# A nanobody on the helical face of an AAA family ATPase

The starting design is a 114-residue nanobody that sits against a mostly helical patch of an AAA family ATPase from Actinomycetota. All structures and binding effects described here come from computation rather than experiment.

Target sequence: MFAVVITGPPGAGKRSVLTALADALSDDDIAHASVEIETLVWTHPAVTDAQWMRHAQATCELHREAGHRLLLVAQTLETDDDVAQLLAALRADEHLLVRLEAQPATLSERIVKREPASWSRLPGLVEHAQELATTMPALGGVDLIISTEGECADDVAARIRAARPDRFARAGS

Starting nanobody: QVQLQESGGGLVQAGGSLRLSCAASGSTSGISLMGWYRQAPGKQREFVAISINGINVYAGSVKGRFTISRDNAKNTVYLQMNSLEPEDTAVYYCNVLKDDRAYWGQGTQVTVSA

Modelled complex:
């Protein structure tokens, strides 16, 4: 199994890029599975780190058992430990770790435009995205850094795909 | 093609107050976000406060002490800084987002003495 892991601060465009990449692969009839980890653990109270790792592992095992060899994953990974834990949960033979970035103000604008204006946690999410914009550039093991500033998701997805063209081939082609 | 004019920095004693302002001029239609960042010596530039779509967001370190406000008719953003601490000492930068492009002011020095 080959895994593409798309990370970045909130507002960097992870969901949009994951979707654009998945859609492009579907259009070319290339088998894949896509996972946005945050949707697996949308809970109250919030899950622990151990709990979300078990969800990620179980989901990836189900896709592996179904015969998928290409996995697309989106997740905010804040620390080197987060990266290591996710990669251990995926148990992929090889991976491509992509970190998306944008200007701090752009992250804030995207979050505010995306989320309901009355959402009580909106200011906290914006604040956290600002903090992560400062700290996430220090993440180790990043294979590809892509700015989404002024870029459409399709163009970013094409650059990810071009980084490993050997891994995005149609099965039996 | 946005010009930013910052003012209001200076030297103040701990517990004091300052008010920063930043006026945007030139091609100002389409300004979505106005805000403030700061950079202390030897540190990375950090978020202080932003104003966008009628909401204001603050860094945790300044909540309850700093207030951002915005006059859209004048394309001007303000930062009222109360209960200043020596750790607030930094160069404060105005930031504006227009048509997916970020603009930065020249920075104004704020120095808080013990």
């Amino acid at each position: 199994m080959f895994a593409v892991v798309i990370t970045g601060p909130p507002g960097a465009g992870k969901r949009s890029v994951l979707t654009a990449l998945a859609d492009a692969l579907s259009d070319d009839d290339i088998a894949h599975a896509s996972v946005e980890i945050e949707t697996l653990v949308w809970t109250h109270p919030a899950v622990t780190d151990a709990q979300w790792m078990r969800h990620a592992q179980a989901t990836c095992e189900l896709h592996r058992e179904a015969g998928h060899r290409l996995l697309l994953v989106a997740q905010t990974l804040e620390t080197d430990d987060d990266v290591a834990q996710l990669l251990a949960a995926l148990r992929a033979d090889e991976h491509l770790l992509v970190r998306l970035e944008a200007q701090p103000a752009t992250l804030s604008e995207r979050i505010v435009k995306r989320e309901p204006a009355s959402w009580s946690r909106l200011p906290g999410l914006v604040e956290h995205a600002q903090e992560l914009a400062t700290t996430m550039p220090a993440l180790g093991g990043v294979d590809l850094i892509i700015s989404t500033e002024g870029e459409c998701a399709d163009d970013v997805a094409a650059r990810i795909r071009a980084a490993r063209p050997d891994r995005f081939a149609r099965a039996g082609s | 093609q946005v010009q930013l004019q910052e003012s209001g920095g200076g030297l103040v004693q701990a517990g004091g107050s300052l008010r920063l302002s930043c006026a945007a001029s030139g091609s100002t239609s389409g300004i979505s976000l106005m805000g403030w960042y700061r950079q202390a010596p030897g540190k990375q530039r950090e978020f202080v406060a932003i104003s966008i779509n009628g909401i204001n967001v603050y860094a945790g370190s300044v909540k309850g002490r700093f207030t951002i406000s915005r006059d859209n008719a004048k394309n001007t953003v303000y930062l009222q800084m109360n209960s200043l601490e020596p750790e607030d000492t930094a160069v404060y930068y105005c930031n504006v987002l227009k048509d997916d492009r970020a603009y930065w002011g020249q920075g104004t020095q704020v120095t808080v003495s013990a």

Numbering runs sequentially along each chain, without an antibody numbering scheme. The nanobody's three binding loops, CDR1 to CDR3, gather around the target helix carrying Ala105, Glu109 and Val112. CDR2 also reaches the target's Leu122, Pro123 and Val126, while the framework meets its Glu127, Gln130 and Thr134. Each design mutates the parent sequence, meaning the best nanobody so far, and is compared with it.

## The loops along the Glu109 helix

Ser32Arg, in CDR1, comes out far behind in the prediction. The serine hydrogen-bonds to target Glu109, and with arginine no reliable binding mode emerges. An opposite charge looks attractive, but the long side chain may not fit where a small hydroxyl does.

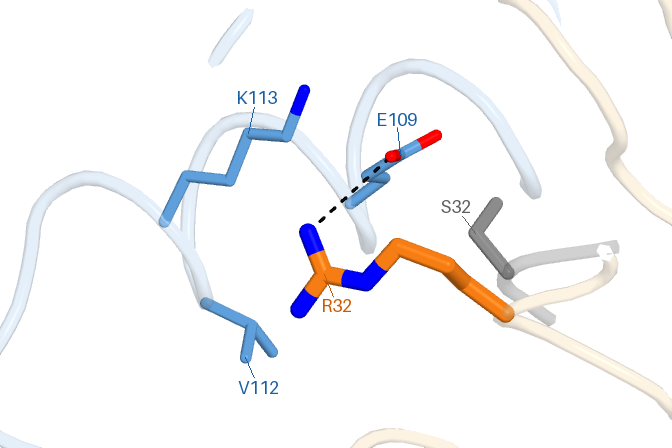
Ser32Arg near target Glu109, Val112 and Lys113, with the old side chain gray, the new one orange and target residues blue. The close-ups each come from a single predicted structure, whose polar contacts are dashed; a bond that most other predictions lack is treated as absent in the text.

Ala102Met, in CDR3, also lands far behind. The alanine rests against target Gln103, whereas the methionine variant cannot be placed with confidence. A long, greasy side chain may suit this polar edge poorly.

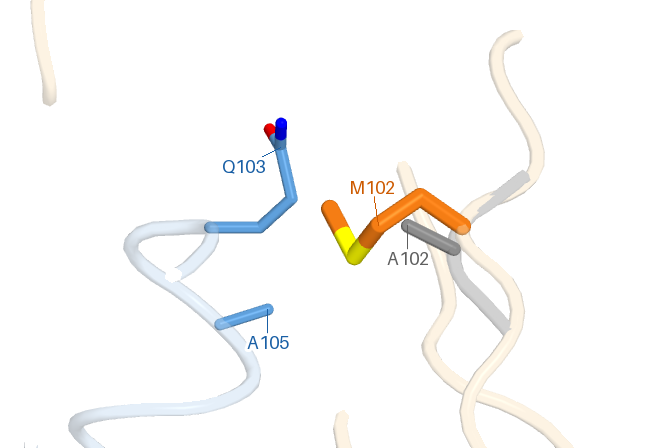
Ala102Met beside target Gln103 and Ala105.

Ile55Ser with Asp100Arg comes out behind in the prediction. In the parent, Ile55 touches target Leu122, and Asp100 lies near the like charge of target Glu109. Reversing that charge could help while shedding the hydrophobic contact could hurt, but the pose is uncertain and the effects cannot be separated.

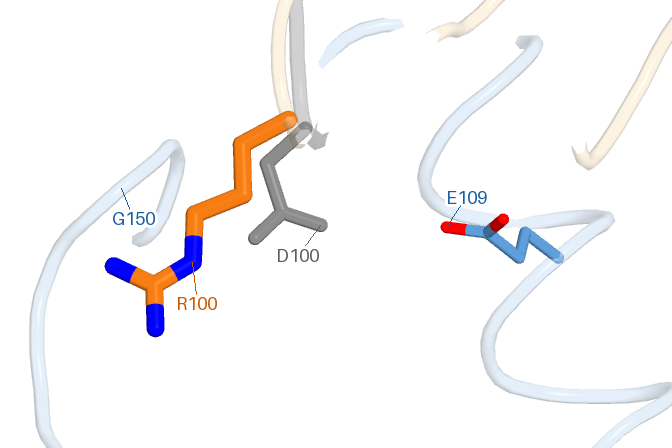
Asp100Arg near target Glu109 and Gly150, with the variant laid onto the earlier design's pose.

## CDR2 and its neighbors

Ile55Phe alone falls far behind. Isoleucine's contact with target Leu122 gives way to an unresolved binding mode, so hydrophobicity alone seems insufficient. The rigid ring may be the wrong shape.

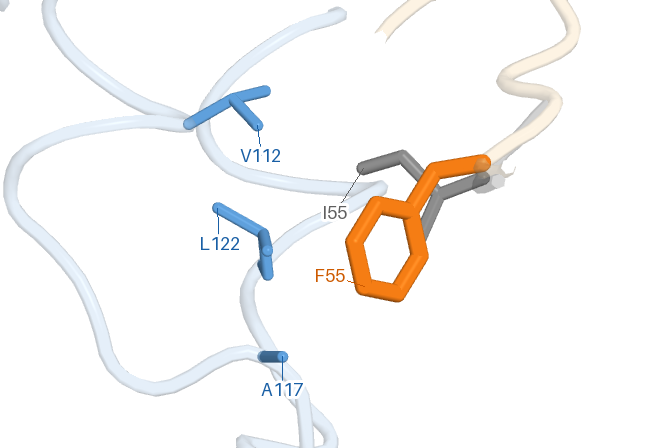
Ile55Phe among target Val112, Ala117 and Leu122.

Ile50Gln with Val57Ile comes out ahead in the prediction and becomes the parent sequence. Ile50 only grazes target Ser108 and Val126, while glutamine hydrogen-bonds to Ser108, plausibly giving that hydroxyl a better partner. Ile57 keeps valine's packing on target Pro123 and Val126, though both it and the nanobody's Phe47 lose contact with target Glu127. Either mutation could supply the gain.

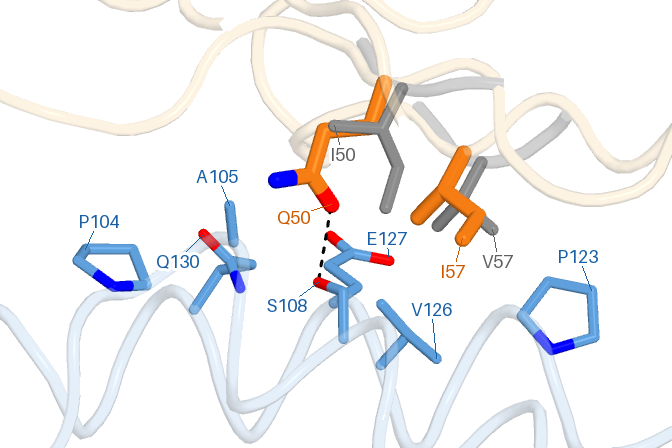
Ile50Gln and Val57Ile with target Ser108, Pro123, Val126 and Glu127.

Leu33Met with Leu97Ser ends up far behind. Both leucines cover target Ala105, and Leu97 also lies against target Glu109. The variant has no dependable pose, perhaps because a flexible chain and a small hydroxyl replace that cover poorly.

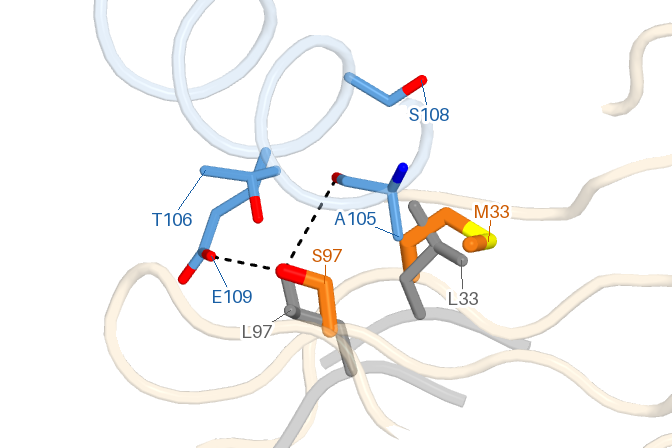
Leu33Met and Leu97Ser around target Ala105 and Glu109.

Ile52Val, Tyr58Val and Ala59Ser together move ahead in the prediction and are carried forward. Val52 retains the packing on target Glu109 and Val112 with less bulk, and position 58 stays marginal. Ser59 turns a glancing contact with target Glu127 into a hydrogen bond. Elsewhere the nanobody's Ile55 gains target Ala117, and its Lys63 loses a salt bridge to Glu127. The credit belongs to the set.

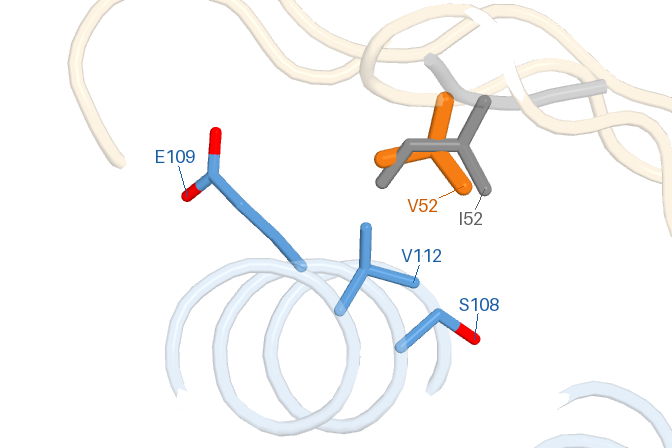
Ile52Val beside target Ser108, Glu109 and Val112.

Asn53Tyr with Ala102Asn also comes out ahead, giving the next parent sequence. Asn53 touches only target Val112, but tyrosine spreads across Glu109, Val112 and Lys113 and hydrogen-bonds to Glu109. Asn102 stays against target Gln103 and adds hydrogen bonds to Thr106 and Glu149. Both plausibly help by matching polar groups on the surface, even as the nanobody's Leu97 slips off target Ala105.

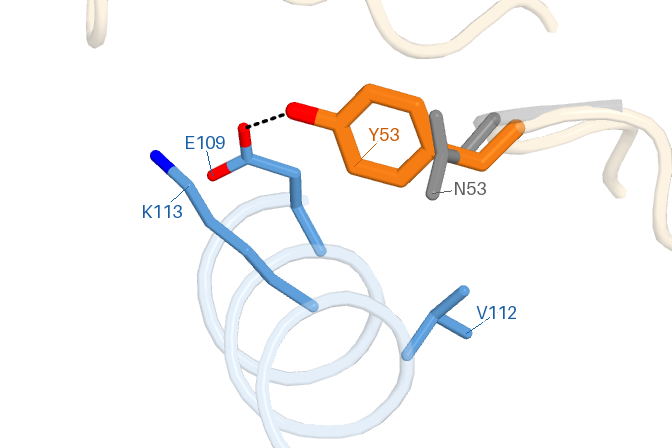
Asn53Tyr against target Glu109, Val112 and Lys113.

## Around Ala105 and the Pro123 patch

The prediction puts Leu33Ile with Ile57Met far behind. Ile33 extends from target Ala105 to Ser108 and Glu109, Met57 keeps target Pro123 and Val126, and Leu97 regains Ala105. However, the nanobody's Tyr37, Val52 and Tyr53 lose packing on target Gln130, Glu109 and Val112, respectively. The new contacts may come at the expense of the surrounding fit.

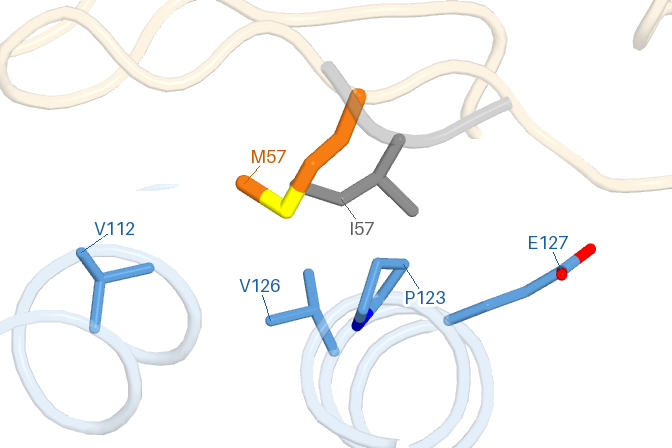
Leu33Ile and Ile57Met, shown at position 57 with target Val112, Pro123, Val126 and Glu127.

Asn95Leu, in CDR3, comes out far behind as well. Leucine packs against target Ala105, which asparagine scarcely reaches, but the nanobody loses Asn102's hydrogen bond to target Thr106 and Gln44's contact with target Thr134. The added bulk may nudge the partners out of register.

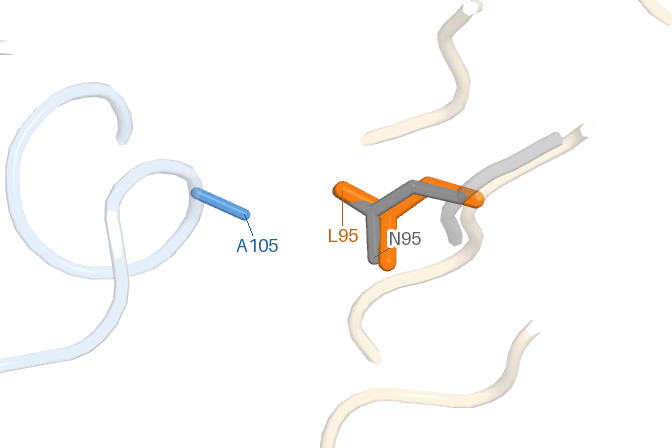
Asn95Leu next to target Ala105.

Ser32Pro, Leu97Tyr and Asn102Ser together fall far behind in the prediction. The nanobody adopts a different pose, with Pro32 on target Val112 and Tyr97 on Val112 and Lys113, both having left Glu109. Ser102 finds no lasting partner. Losing the hydrogen bonds at 32 and 102 may remove anchors for the original orientation.

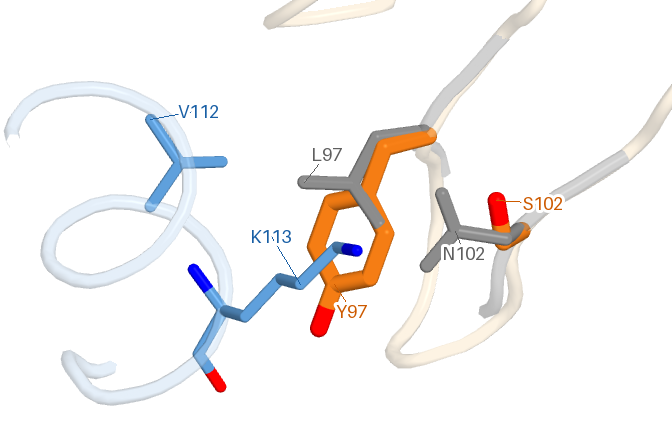
Leu97Tyr and Asn102Ser with target Val112 and Lys113, the old binder laid onto the new pose.

Ile57Gln comes out behind. Glutamine keeps the packing on target Pro123 and Val126 and hydrogen-bonds to the Pro123 backbone, while Gln50 gains a bond to target Gln130. In exchange, Ser32 loses its bond to target Glu109, and Tyr37 loses both its bond and its packing with Gln130. This nonpolar patch seems better served by a compact, branched hydrocarbon.

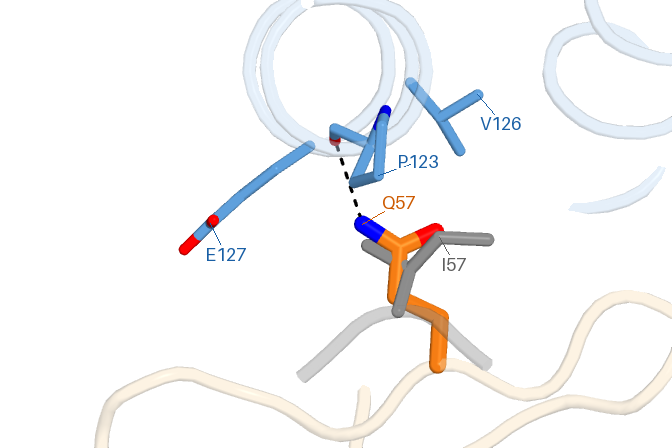
Ile57Gln beside target Pro123, Val126 and Glu127.

## CDR3 and the center of the interface

Gln50Asn, Val52Ile and Leu97Tyr leave the design far behind in the prediction. Positions 50 and 52 keep their partners, and Tyr97 adds target Thr106 to its Glu109 contact. The nanobody's Tyr37 and Trp104 gain hydrogen bonds to the target's Ala105 backbone and Gln103, and Asp100 leaves the like charge of Glu109. Tyr37 loses packing on target Gln130, and Tyr53 on target Lys113, but these mixed changes do not explain so large a drop.

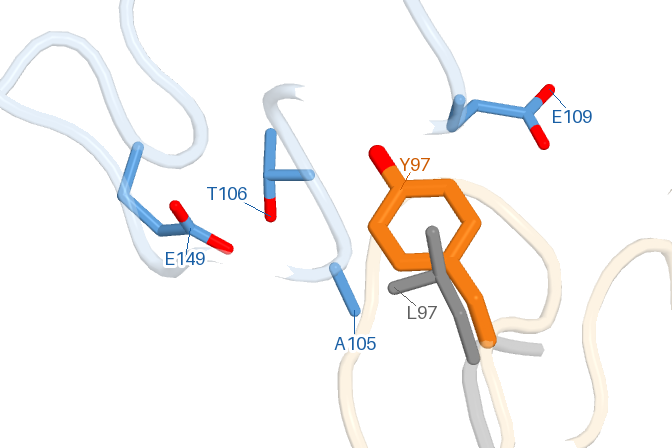
Leu97Tyr among target Ala105, Thr106, Glu109 and Glu149.

Leu97Ile comes out ahead in the prediction and is kept in the parent sequence. Leucine here lies only on target Glu109, while isoleucine also covers Ala105. Tyr37 gains a hydrogen bond to the Ala105 backbone, although its packing on target Gln130 and that of Gln44 on target Thr134 disappear. Branching closer to the backbone probably fits this stretch of helix better.

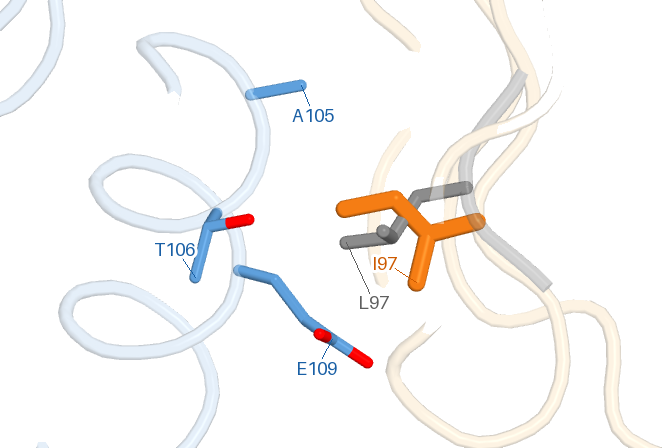
Leu97Ile against target Ala105, Thr106 and Glu109.

Val52Ile, Ser59Ala and Asn102Ala, all returns to starting residues, finish far behind. No trustworthy pose remains. In the parent, Val52 packs on target Glu109 and Val112, and Ser59 by now only brushes target Glu127. Alanine cannot make Asn102's bonds to target Thr106 and Glu149, a likely but unisolated cost.

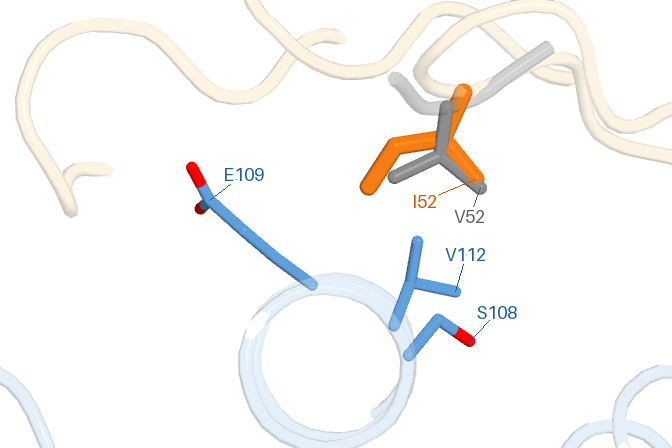
Val52Ile near target Ser108, Glu109 and Val112.

With Asn95Asp and Ile97Leu, the design comes out behind. Position 95 still hardly meets target Ala105, and leucine keeps target Glu109 but gives up Ala105. That agrees with the earlier predicted preference for isoleucine, though the added negative charge may contribute.

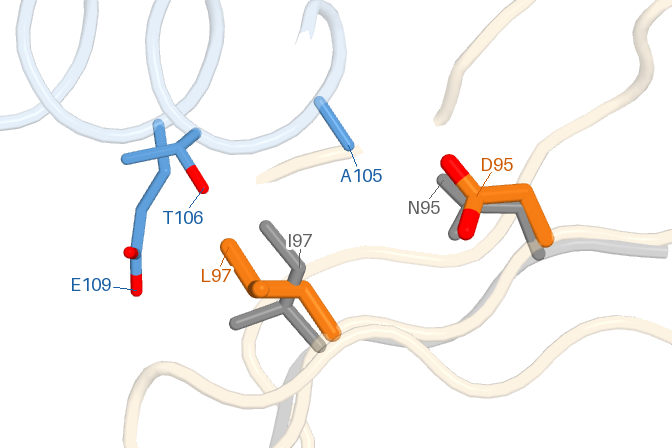
Asn95Asp and Ile97Leu near target Ala105, Thr106 and Glu109.

## Polar contacts across the loops

Ser32Tyr, Gln50Tyr and Tyr53Phe come out far behind in the prediction. In the parent, Ser32 and Tyr53 hydrogen-bond to target Glu109, and Gln50 to target Ser108. The variant has no convincing placement, perhaps because the new rings crowd the helix while phenylalanine lacks tyrosine's hydroxyl.

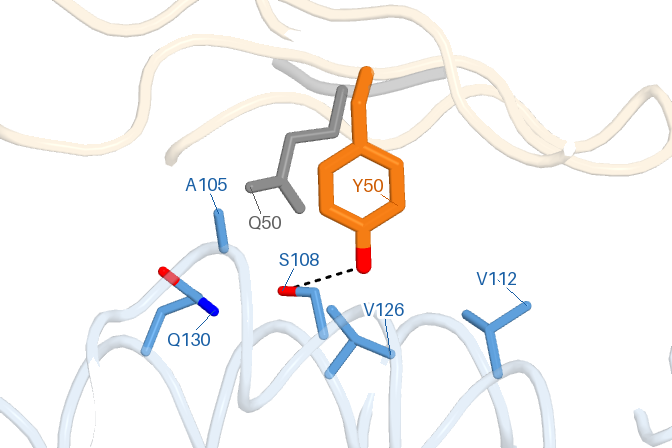
Gln50Tyr among target Ala105, Ser108, Val112, Val126 and Gln130.

Val58His, Ser59His and Asn102Leu also land far behind. The histidines, like their predecessors, only skim target Glu127. Leu102 still touches target Gln103 but cannot hydrogen-bond to Thr106 or Glu149. That is the most visible loss, and new packing of Leu33 on target Glu109 apparently does not offset it.

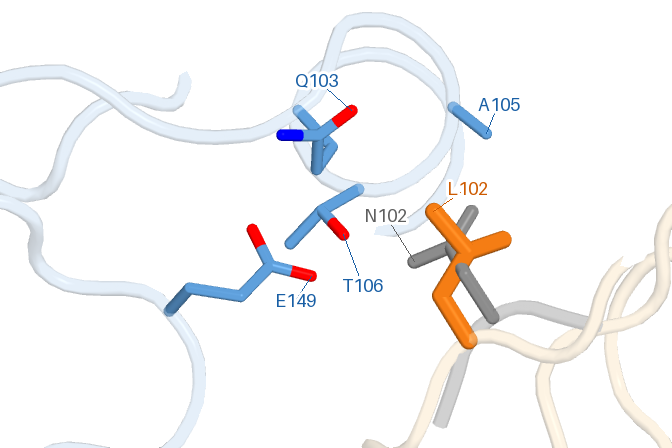
Asn102Leu beside target Gln103, Ala105, Thr106 and Glu149.

## What this surface wants

The best design overall carries Ile50Gln, Ile52Val, Asn53Tyr, Val57Ile, Tyr58Val, Ala59Ser, Leu97Ile and Ala102Asn. It comes out far ahead of the start in the prediction, with a confidently modelled interface.

Final nanobody: QVQLQESGGGLVQAGGSLRLSCAASGSTSGISLMGWYRQAPGKQREFVAQSVYGINIVSGSVKGRFTISRDNAKNTVYLQMNSLEPEDTAVYYCNVIKDDRNYWGQGTQVTVSA

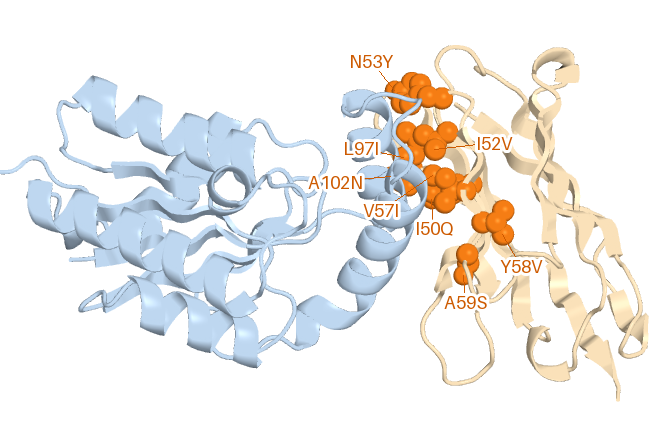
The whole final complex, with the target pale blue, the binder pale orange and side chains that differ from the start as orange spheres.

The predictions favor a close fit along the target's Ala105 to Lys113 helix, with well-placed neutral polar groups. The nanobody's small Ser32 and aromatic Tyr53 bond to target Glu109, Gln50 to target Ser108, and Asn102 to target Thr106 and Glu149. Framework Tyr37 bonds to the target's Ala105 backbone and Gln130, and the Gly60 backbone to target Glu127.

Between these bonds, the predictions favor branched hydrocarbons: Leu33 and Ile97 over target Ala105, Val52 and Ile55 around target Val112, and Ile57 on target Pro123 and Val126. Several of these preferences rest on combined mutations, with Ile97 the only gain isolated.

They disfavor arginine at 32, phenylalanine at 55, glutamine at 57, leucine at 95 and methionine at 102. Designs with tyrosine at 97, or that give up Asn102, also trail, though always alongside other changes. On this target, a new contact appears worthwhile mainly when the central packing and hydrogen bonds survive it.